Mutating an antibody Fv against an Hpt domain

A histidine stands at one edge of a helical surface on the Hpt domain-containing protein of Paracoccus sulfuroxidans, the target of the antibody Fv examined here. Beside it lies a patch of leucines and phenylalanines, bordered by glutamates and arginines. Every structure and every effect on binding described here comes from computation, with no measurement behind it.

Target sequence, possibly one domain of the protein: MIDWARIVELRDEVGEEEFSPLLELFLDEIESVIMRLPHNDADRMWRDLHFLKGCARNLGFRSLGCLCEAGERQCARNPLAGLRIADVLSCYAESKLLLMRDLSRHDLSQPQARPA

Starting Fv: VH: EVQLQESGPSLVKPSQTLSLTCSVTGDSITRSQWSWIRKFPGNKLEYMGYIDSSGGTGYHPSLKSRISITRDTSKNQHYLQLSSVTTEDTATYYCANLEKNYWGEGTLVTVSA VL: DIVLTQSPATLSVTPGDSVSLSCRASQSVYLFLHWYQQKSHESPRLLIKYIKFRSSGIPSRFSGSGSGTDFTLSINSVETEDFGMYFCQQSNDDLPTFGGGTKLEIK

Residues are numbered sequentially along each chain, without an antibody numbering scheme. Those marked heavy or light belong to the Fv.

In the starting model, the light chain covers the hydrophobic patch. Light Leu31 and Phe32, in CDR-L1, lie against target Leu25, Phe26, Phe51, Gly54 and Cys55. Light Tyr50 and Phe53, in CDR-L2, extend the coverage toward target Leu10, Pro21 and Leu22. In CDR-H3, heavy Glu99 and Lys100 form salt bridges with target Arg6 and Glu9, respectively. Each round mutates the working design, meaning the best so far, and is judged against it.

Round 1. Light p.Leu31Ile is combined with light p.Asn92Leu, and predicted affinity rises. Light Ile31 keeps the leucine's contacts with target Leu25 and Phe26 but exchanges Phe51 for Glu29. In CDR-L3, light Leu92 retains the backbone hydrogen bond to target His50 and adds side-chain packing against His50 and Phe51. Light Tyr30 also gains a hydrogen bond to target Asp48. A leucine plausibly covers two rings better than a small amide does, although the credit cannot be divided between the mutations. Both enter the working design.

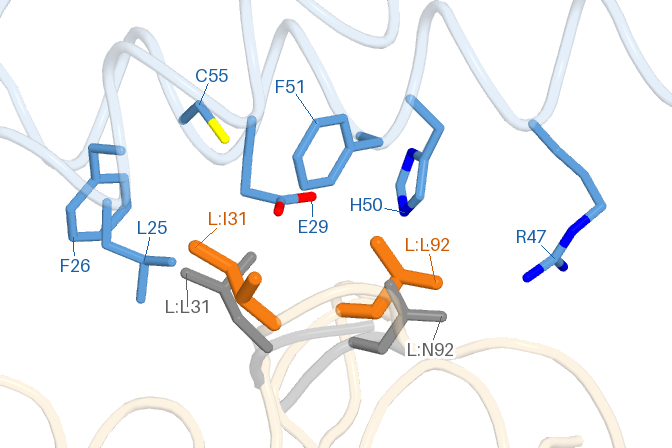
Light p.Leu31Ile and p.Asn92Leu near target Leu25, Phe26, His50 and Phe51, with old side chains in gray, new ones in orange and target residues in blue. Dashes in these pictures mark polar contacts in a single prediction; some don't hold up in repeat predictions, and the text doesn't count them.

Round 2. With heavy p.Asn101Gly and light p.Tyr30His, the variant is inferior by the score. Heavy Asn101, in CDR-H3, rests against target Glu13, whereas glycine makes no lasting contact. Light His30 still meets target Phe51 but lacks the tyrosine's hydrogen bond to Asp48. Either loss could contribute, as could the flexibility that glycine brings to a loop. Neither mutation is kept.

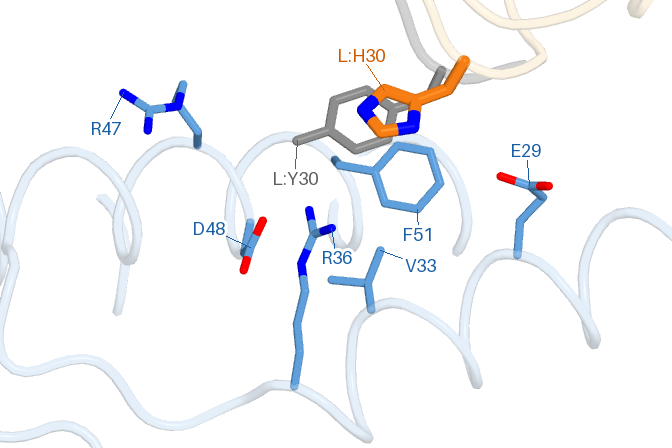
Light p.Tyr30His, shown with target Arg47, Asp48 and Phe51.

Round 3. Light p.Tyr30Leu and light p.Tyr50Arg are made together, and predicted affinity falls steeply. The complex cannot be modelled reliably, so only the old contacts offer guidance. Light Tyr50 lies against target Leu10, Leu22 and Phe26 and hydrogen bonds to Asn58. Arginine would bring a charge into these largely nonpolar surroundings, a likely liability, while light Leu30 has no hydroxyl to offer target Asp48. The working design keeps both tyrosines.

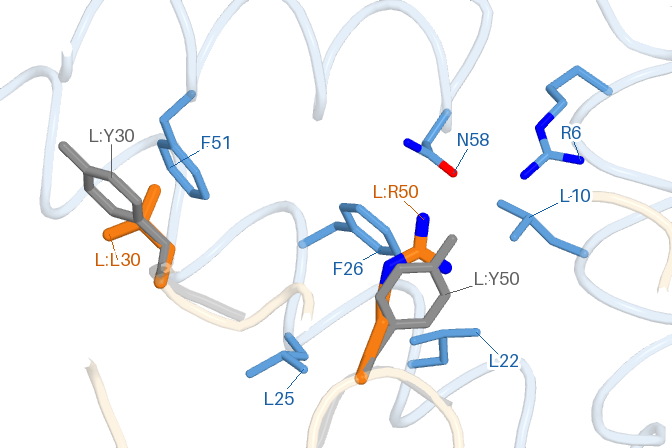
Light p.Tyr50Arg and p.Tyr30Leu, overlaid on the working design's pose, with target Leu10, Leu22, Phe26, Phe51 and Asn58.

Round 4. Heavy p.Asn101Pro, paired with light p.Ser28Ala, gives a variant far inferior by the score. Light position 28, in CDR-L1, makes no regular contact as either residue. Heavy Pro101 only grazes target Glu13, and framework residue light Leu46 loses its hold on the same glutamate. The bond from light Tyr30 to target Asp48 also disappears. Proline restricts the backbone and may distort CDR-H3, though it is not tested alone. The pair is discarded.

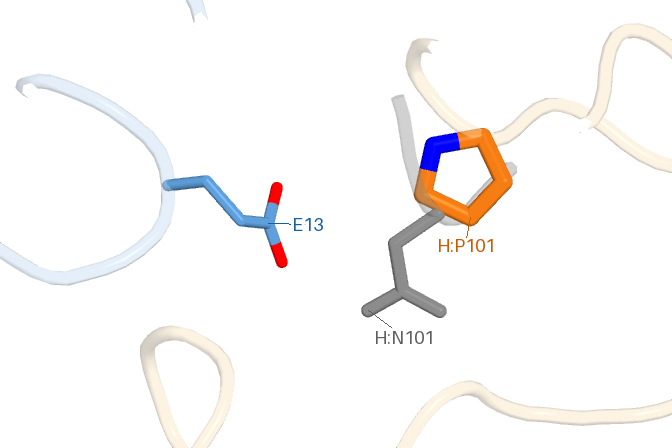
Heavy p.Asn101Pro beside target Glu13.

Round 5. The single mutation heavy p.Glu99Arg makes predicted affinity fall. In the working design, heavy Glu99 has only a faint contact with target Arg6. Its replacement sets a positive charge near that arginine and finds no compensating salt bridge, which suggests repulsion. Farther away, light Tyr30 loses its bond to target Asp48, and light Arg54 loses its salt bridge with target Glu18. The glutamate stays in this round.

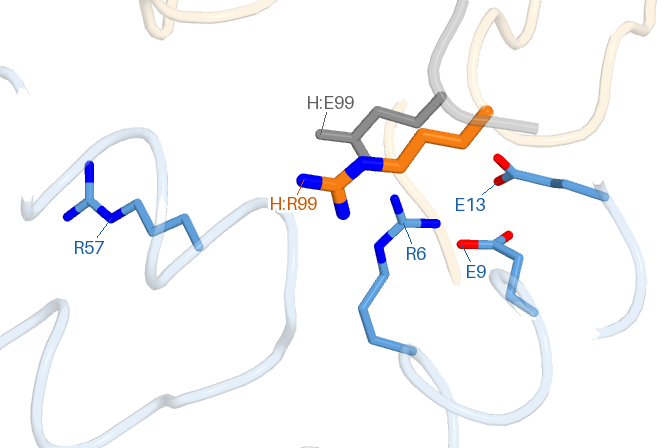
Heavy p.Glu99Arg among target Arg6, Glu9, Glu13 and Arg57.

Round 6. Heavy p.Glu99Lys is tried with the reversion light p.Ile31Leu, and the result is much inferior by the score. Light Leu31 touches the same target residues as the isoleucine: Leu25, Phe26 and Glu29. Heavy Lys99 merely brushes target Glu13, while light Leu46 and Ser56 both lose their contacts with that residue. The region around target Glu13 appears disturbed, but these modest changes hardly explain so large a drop. Neither mutation is carried forward.

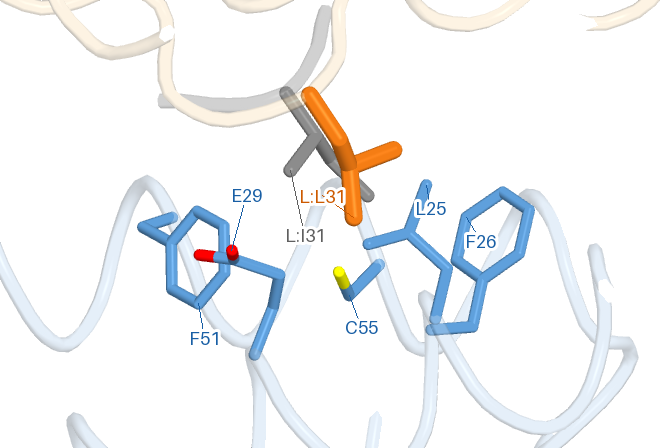
Light p.Ile31Leu against target Leu25, Phe26 and Glu29.

Round 7. Light p.Tyr30Gly and light p.Leu92Tyr leave predicted affinity about level. Light Gly30 gives up the hydrogen bond to target Asp48 and nearly all contact with Phe51. Light Tyr92 reproduces the leucine's contacts with target His50 and Phe51, backbone bond included. Either the ring at light position 30 is dispensable or the new ring at 92 compensates for it. The working design is unchanged.

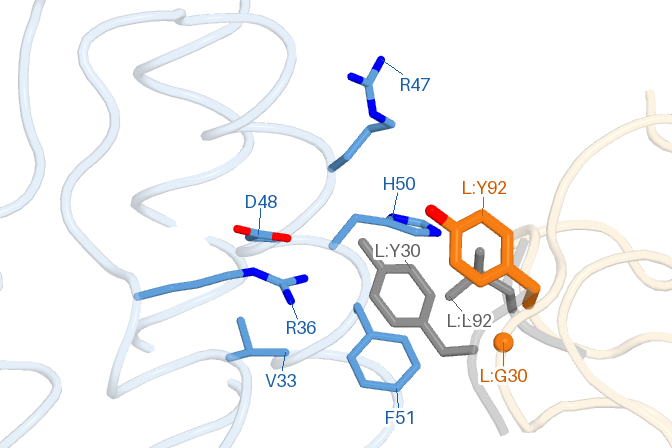
Light p.Leu92Tyr and p.Tyr30Gly, shown with target Asp48, His50 and Phe51.

Round 8. Light p.Phe53Tyr adds one hydroxyl group, and predicted affinity falls sharply. Both rings lie against target Glu18, Pro21, Leu22 and Leu25, so the contacts alone do not account for the result. One inference is that this mostly nonpolar surface suits the shape of phenylalanine closely, leaving a hydroxyl crowded or shielded from water without a partner. Light Phe53 is retained.

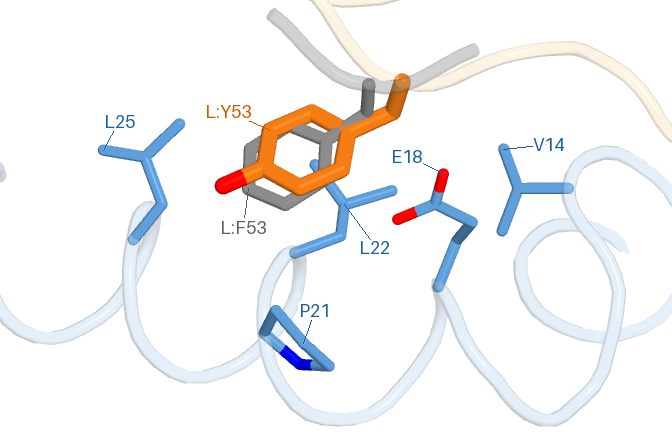
Light p.Phe53Tyr with target Glu18, Pro21, Leu22 and Leu25.

Round 9. A variant carrying light p.Ser28Gln and light p.Phe53Trp proves far inferior by the score. No trustworthy binding arrangement emerges for it. Since light Ser28 has no persistent target contact, suspicion rests mainly on the tryptophan, whose double ring may not fit against target Pro21, Leu22 and Leu25. This agrees with round 8, although a contribution from the glutamine cannot be excluded. Both mutations are dropped.

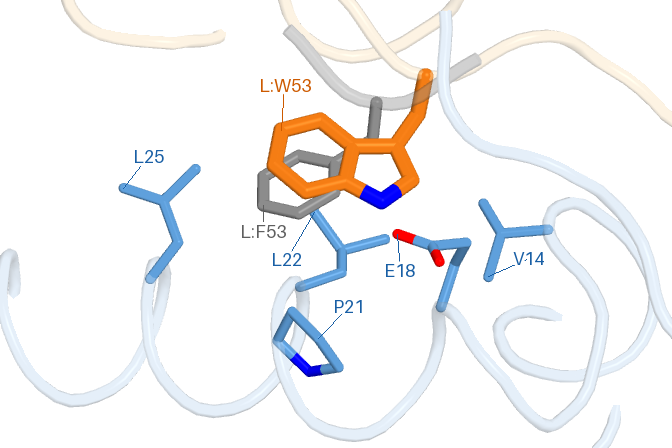
Light p.Phe53Trp with target Val14, Pro21, Leu22 and Leu25.

Round 10. Light p.Tyr30Gln accompanies light p.Ile31Asp, and predicted affinity falls a long way. Again the placement of the Fv is too uncertain to read new contacts. Light Ile31 covers target Leu25 and Phe26 and touches Glu29, so aspartate would put a negative charge against nonpolar side chains and near another carboxylate. That is a plausible cause, though the loss of light Tyr30 is mixed in with it. The working design takes neither mutation.

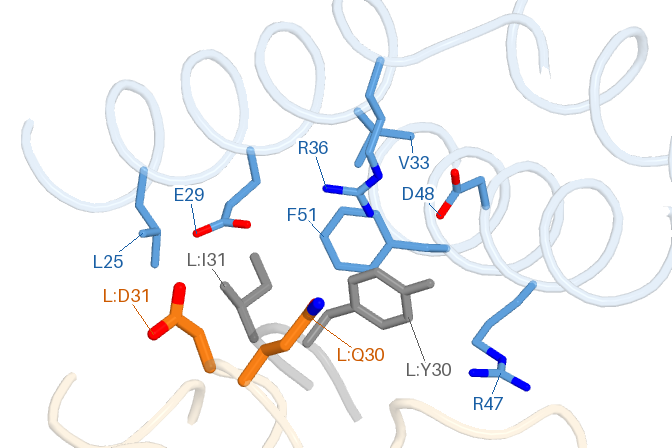
Light p.Ile31Asp and p.Tyr30Gln near target Leu25, Glu29, Asp48 and Phe51.

Round 11. On its own, light p.Phe32Leu is roughly equal to the working design by the score. The phenylalanine spans target Phe26, Phe51, Gly54 and Cys55, whereas the leucine keeps only Phe51. Elsewhere, light Tyr50 gains packing against target Asn58, and light Arg54 loses its salt bridge with target Glu18. A smaller hydrophobic side chain thus seems tolerable, but the mutation is not adopted here.

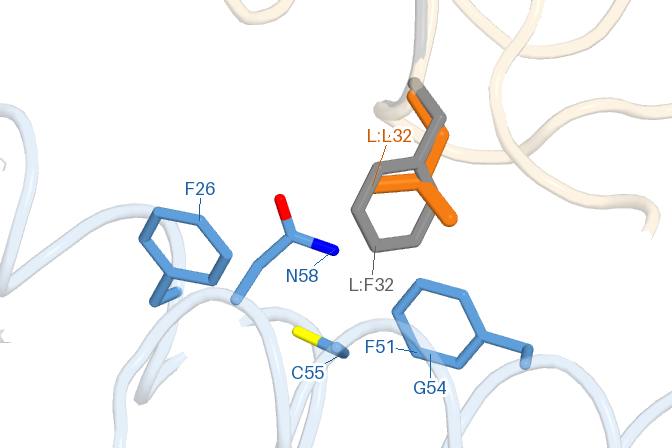
Light p.Phe32Leu facing target Phe26, Phe51, Gly54 and Cys55.

Round 12. When light p.Tyr30Gly and light p.Phe32Leu are combined, predicted affinity rises. Light Gly30 only skims target Glu29 and Phe51, but light Leu32 now lies against target Phe26, Gly54, Cys55 and Asn58. Light Tyr50 gains a hydrogen bond to target Arg6, and heavy Glu99 packs against that arginine. These gains come despite the loss of the bonds from light Arg54 to target Glu18 and from light Leu92 to target His50.

Neither mutation brings a gain in its earlier setting, in round 7 or round 11. Removing both rings may let CDR-L1 settle differently against the target's helices, so that the leucine reaches partners it otherwise misses. Both join the working design.

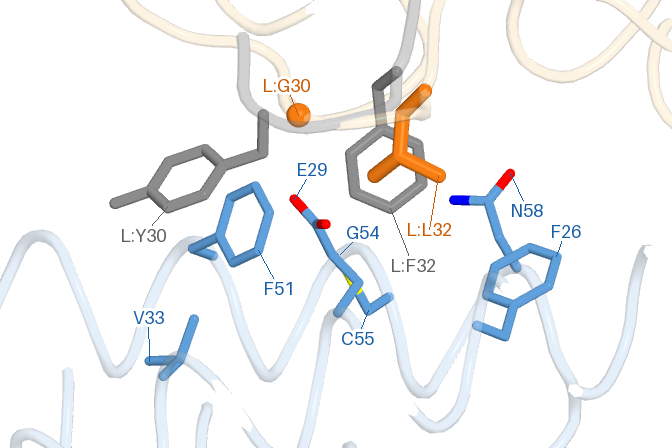
Light p.Phe32Leu and p.Tyr30Gly with target Phe26, Phe51, Gly54, Cys55 and Asn58.

Round 13. Heavy p.Glu99Arg is made on this new background, and the variant is superior by the score. Here heavy Glu99 contacts target Arg6, partly through a backbone hydrogen bond, but sits near the like charge of Glu9. Heavy Arg99 forms a salt bridge with target Glu9, which heavy Lys100 relinquishes, and packs against both Arg6 and Glu9. Light Tyr50 also gains a hydrogen bond to target Glu13 and packing against Glu13 and Val14.

The arginine is still close to the positive charge of target Arg6, as in round 5, but now has an acidic partner. The CDR-L1 mutations probably shift the fit enough to change which charge suits this position. Heavy Arg99 is carried forward.

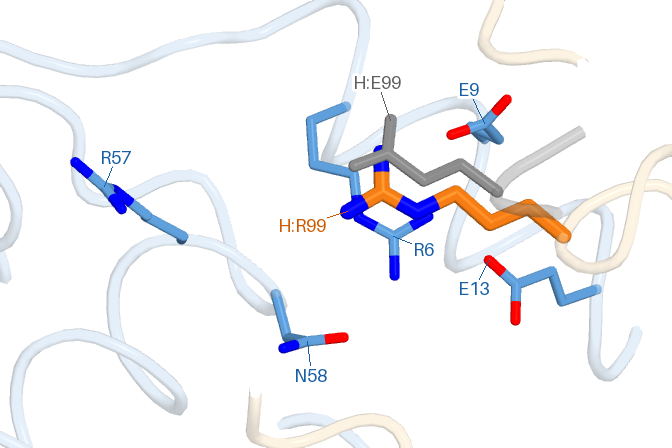
Heavy p.Glu99Arg with target Arg6, Glu9 and Glu13.

Round 14. Light p.Tyr50His together with light p.Phe53Leu causes predicted affinity to fall. Light Tyr50 hydrogen bonds to target Arg6 and Glu13 and packs against Leu10, Glu13, Val14, Leu22 and Phe26; histidine retains only Leu22. Light Leu53 keeps target Val14 and Glu18 but no longer reaches Pro21, Leu22 or Leu25. Both smaller residues leave hydrophobic surface uncovered, and either may be responsible. The original rings remain.

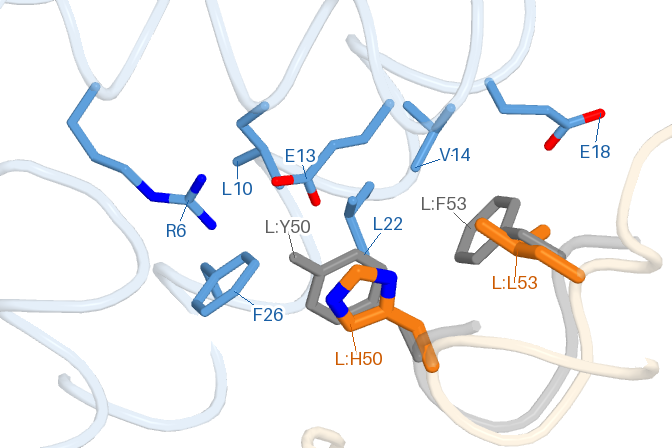
Light p.Tyr50His and p.Phe53Leu with target Arg6, Leu10, Glu13, Val14, Glu18, Leu22 and Phe26.

Round 15. Light p.Leu32Asn, made alone, is inferior by the score. The asparagine hydrogen bonds to target Asn58 but gives up the leucine's packing against Phe26, Cys55 and Asn58. Light Tyr50 also loses its packing against target Glu13 and Val14. Because the two side chains are similar in size, the comparison suggests that nonpolar contact is worth more here than the new bond. Light Leu32 stays.

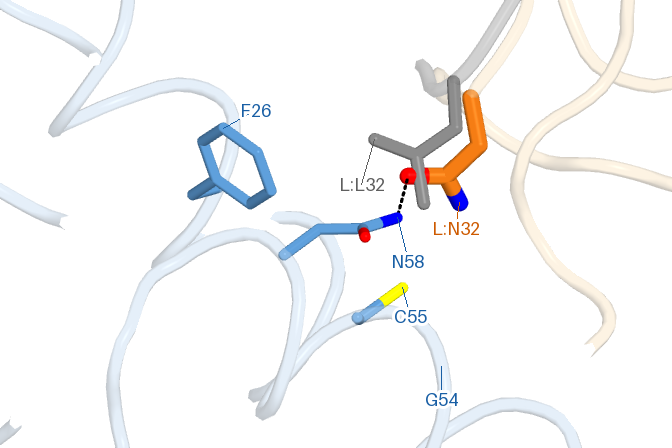
Light p.Leu32Asn near target Phe26, Cys55 and Asn58.

Round 16. Heavy p.Arg31Thr and heavy p.Gly55Ala make no appreciable difference to predicted affinity. These positions, in CDR-H1 and CDR-H2, lack stable target contacts before and after mutation. Heavy Ser32 acquires a hydrogen bond to target Glu9, without evident net benefit. The pair is not kept.

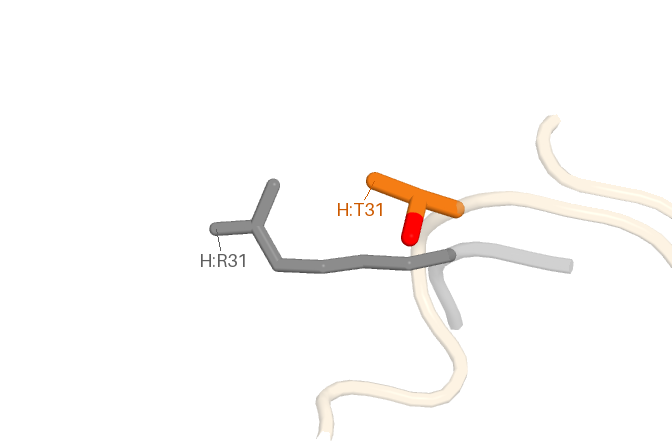
Heavy p.Arg31Thr, with no target residue near enough to draw.

Round 17. With heavy p.Gly56Asp and light p.Ser55Ala, the variant is comparable by the score. Heavy position 56, in CDR-H2, stays clear of the target as either residue. Light Ser55, in CDR-L2, bonds to the backbone of target Glu13 in the starting model but has no steady partner in the working design, so alanine appears to cost little. Neither is adopted.

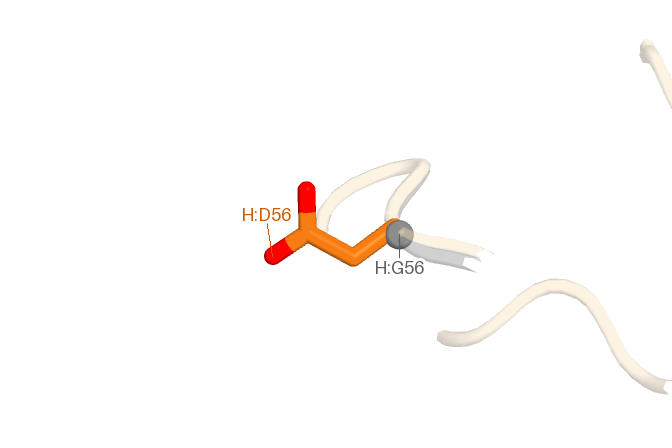
Heavy p.Gly56Asp, with no target residue in drawing range.

Round 18. Predicted affinity holds steady under heavy p.Ser54Glu. Neither side chain engages the target from this CDR-H2 position, and the added charge presumably remains in solvent. The working design stands.

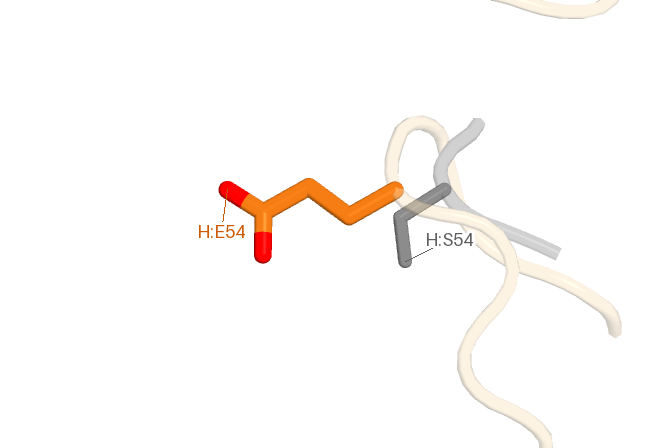
Heavy p.Ser54Glu, with no target residue close enough to show.

The best design overall is the one reached in round 13. It carries heavy p.Glu99Arg and light p.Tyr30Gly, p.Leu31Ile, p.Phe32Leu and p.Asn92Leu. It is far superior to the starting Fv by the score, and its interface is modelled with confidence.

Final Fv: VH: EVQLQESGPSLVKPSQTLSLTCSVTGDSITRSQWSWIRKFPGNKLEYMGYIDSSGGTGYHPSLKSRISITRDTSKNQHYLQLSSVTTEDTATYYCANLRKNYWGEGTLVTVSA VL: DIVLTQSPATLSVTPGDSVSLSCRASQSVGILLHWYQQKSHESPRLLIKYIKFRSSGIPSRFSGSGSGTDFTLSINSVETEDFGMYFCQQSLDDLPTFGGGTKLEIK

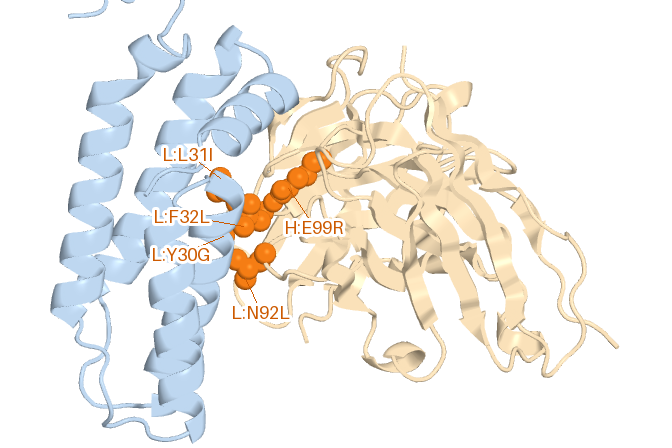
The whole final complex, with the target in pale blue, the Fv in pale orange and side chains that differ from the start as orange spheres.

Against this target, the predictions favor close nonpolar coverage of the hydrophobic patch, mostly by the light chain. Light position 53 calls for phenylalanine over target Val14, Pro21, Leu22 and Leu25. Light Tyr50 supplies a ring for target Leu10, Leu22 and Phe26, along with hydrogen bonds to Arg6 and Glu13. Branched aliphatic residues suit light position 31, over target Leu25 and Phe26, and light position 32, over Phe26 and Cys55, the latter in combination with glycine at 30. Light Leu92 covers target Phe51 and Gly54.

At the rim, the models favor paired charges: heavy Arg99 with target Glu9, framework light Lys49 with target Glu13, and light Asp94 with target Arg57. Light Asp93 adds a hydrogen bond to target His50. The preference for heavy Arg99 appears only after CDR-L1 is trimmed, and the mutations tried in CDR-H1 and CDR-H2 offer no predicted gain.

The clearest things to avoid, each tested alone, are tyrosine at light position 53 and asparagine at light position 32. Paired mutations also caution against a charge at light position 31 or 50, tryptophan at light 53, shrinking both CDR-L2 rings, and glycine or proline at heavy position 101.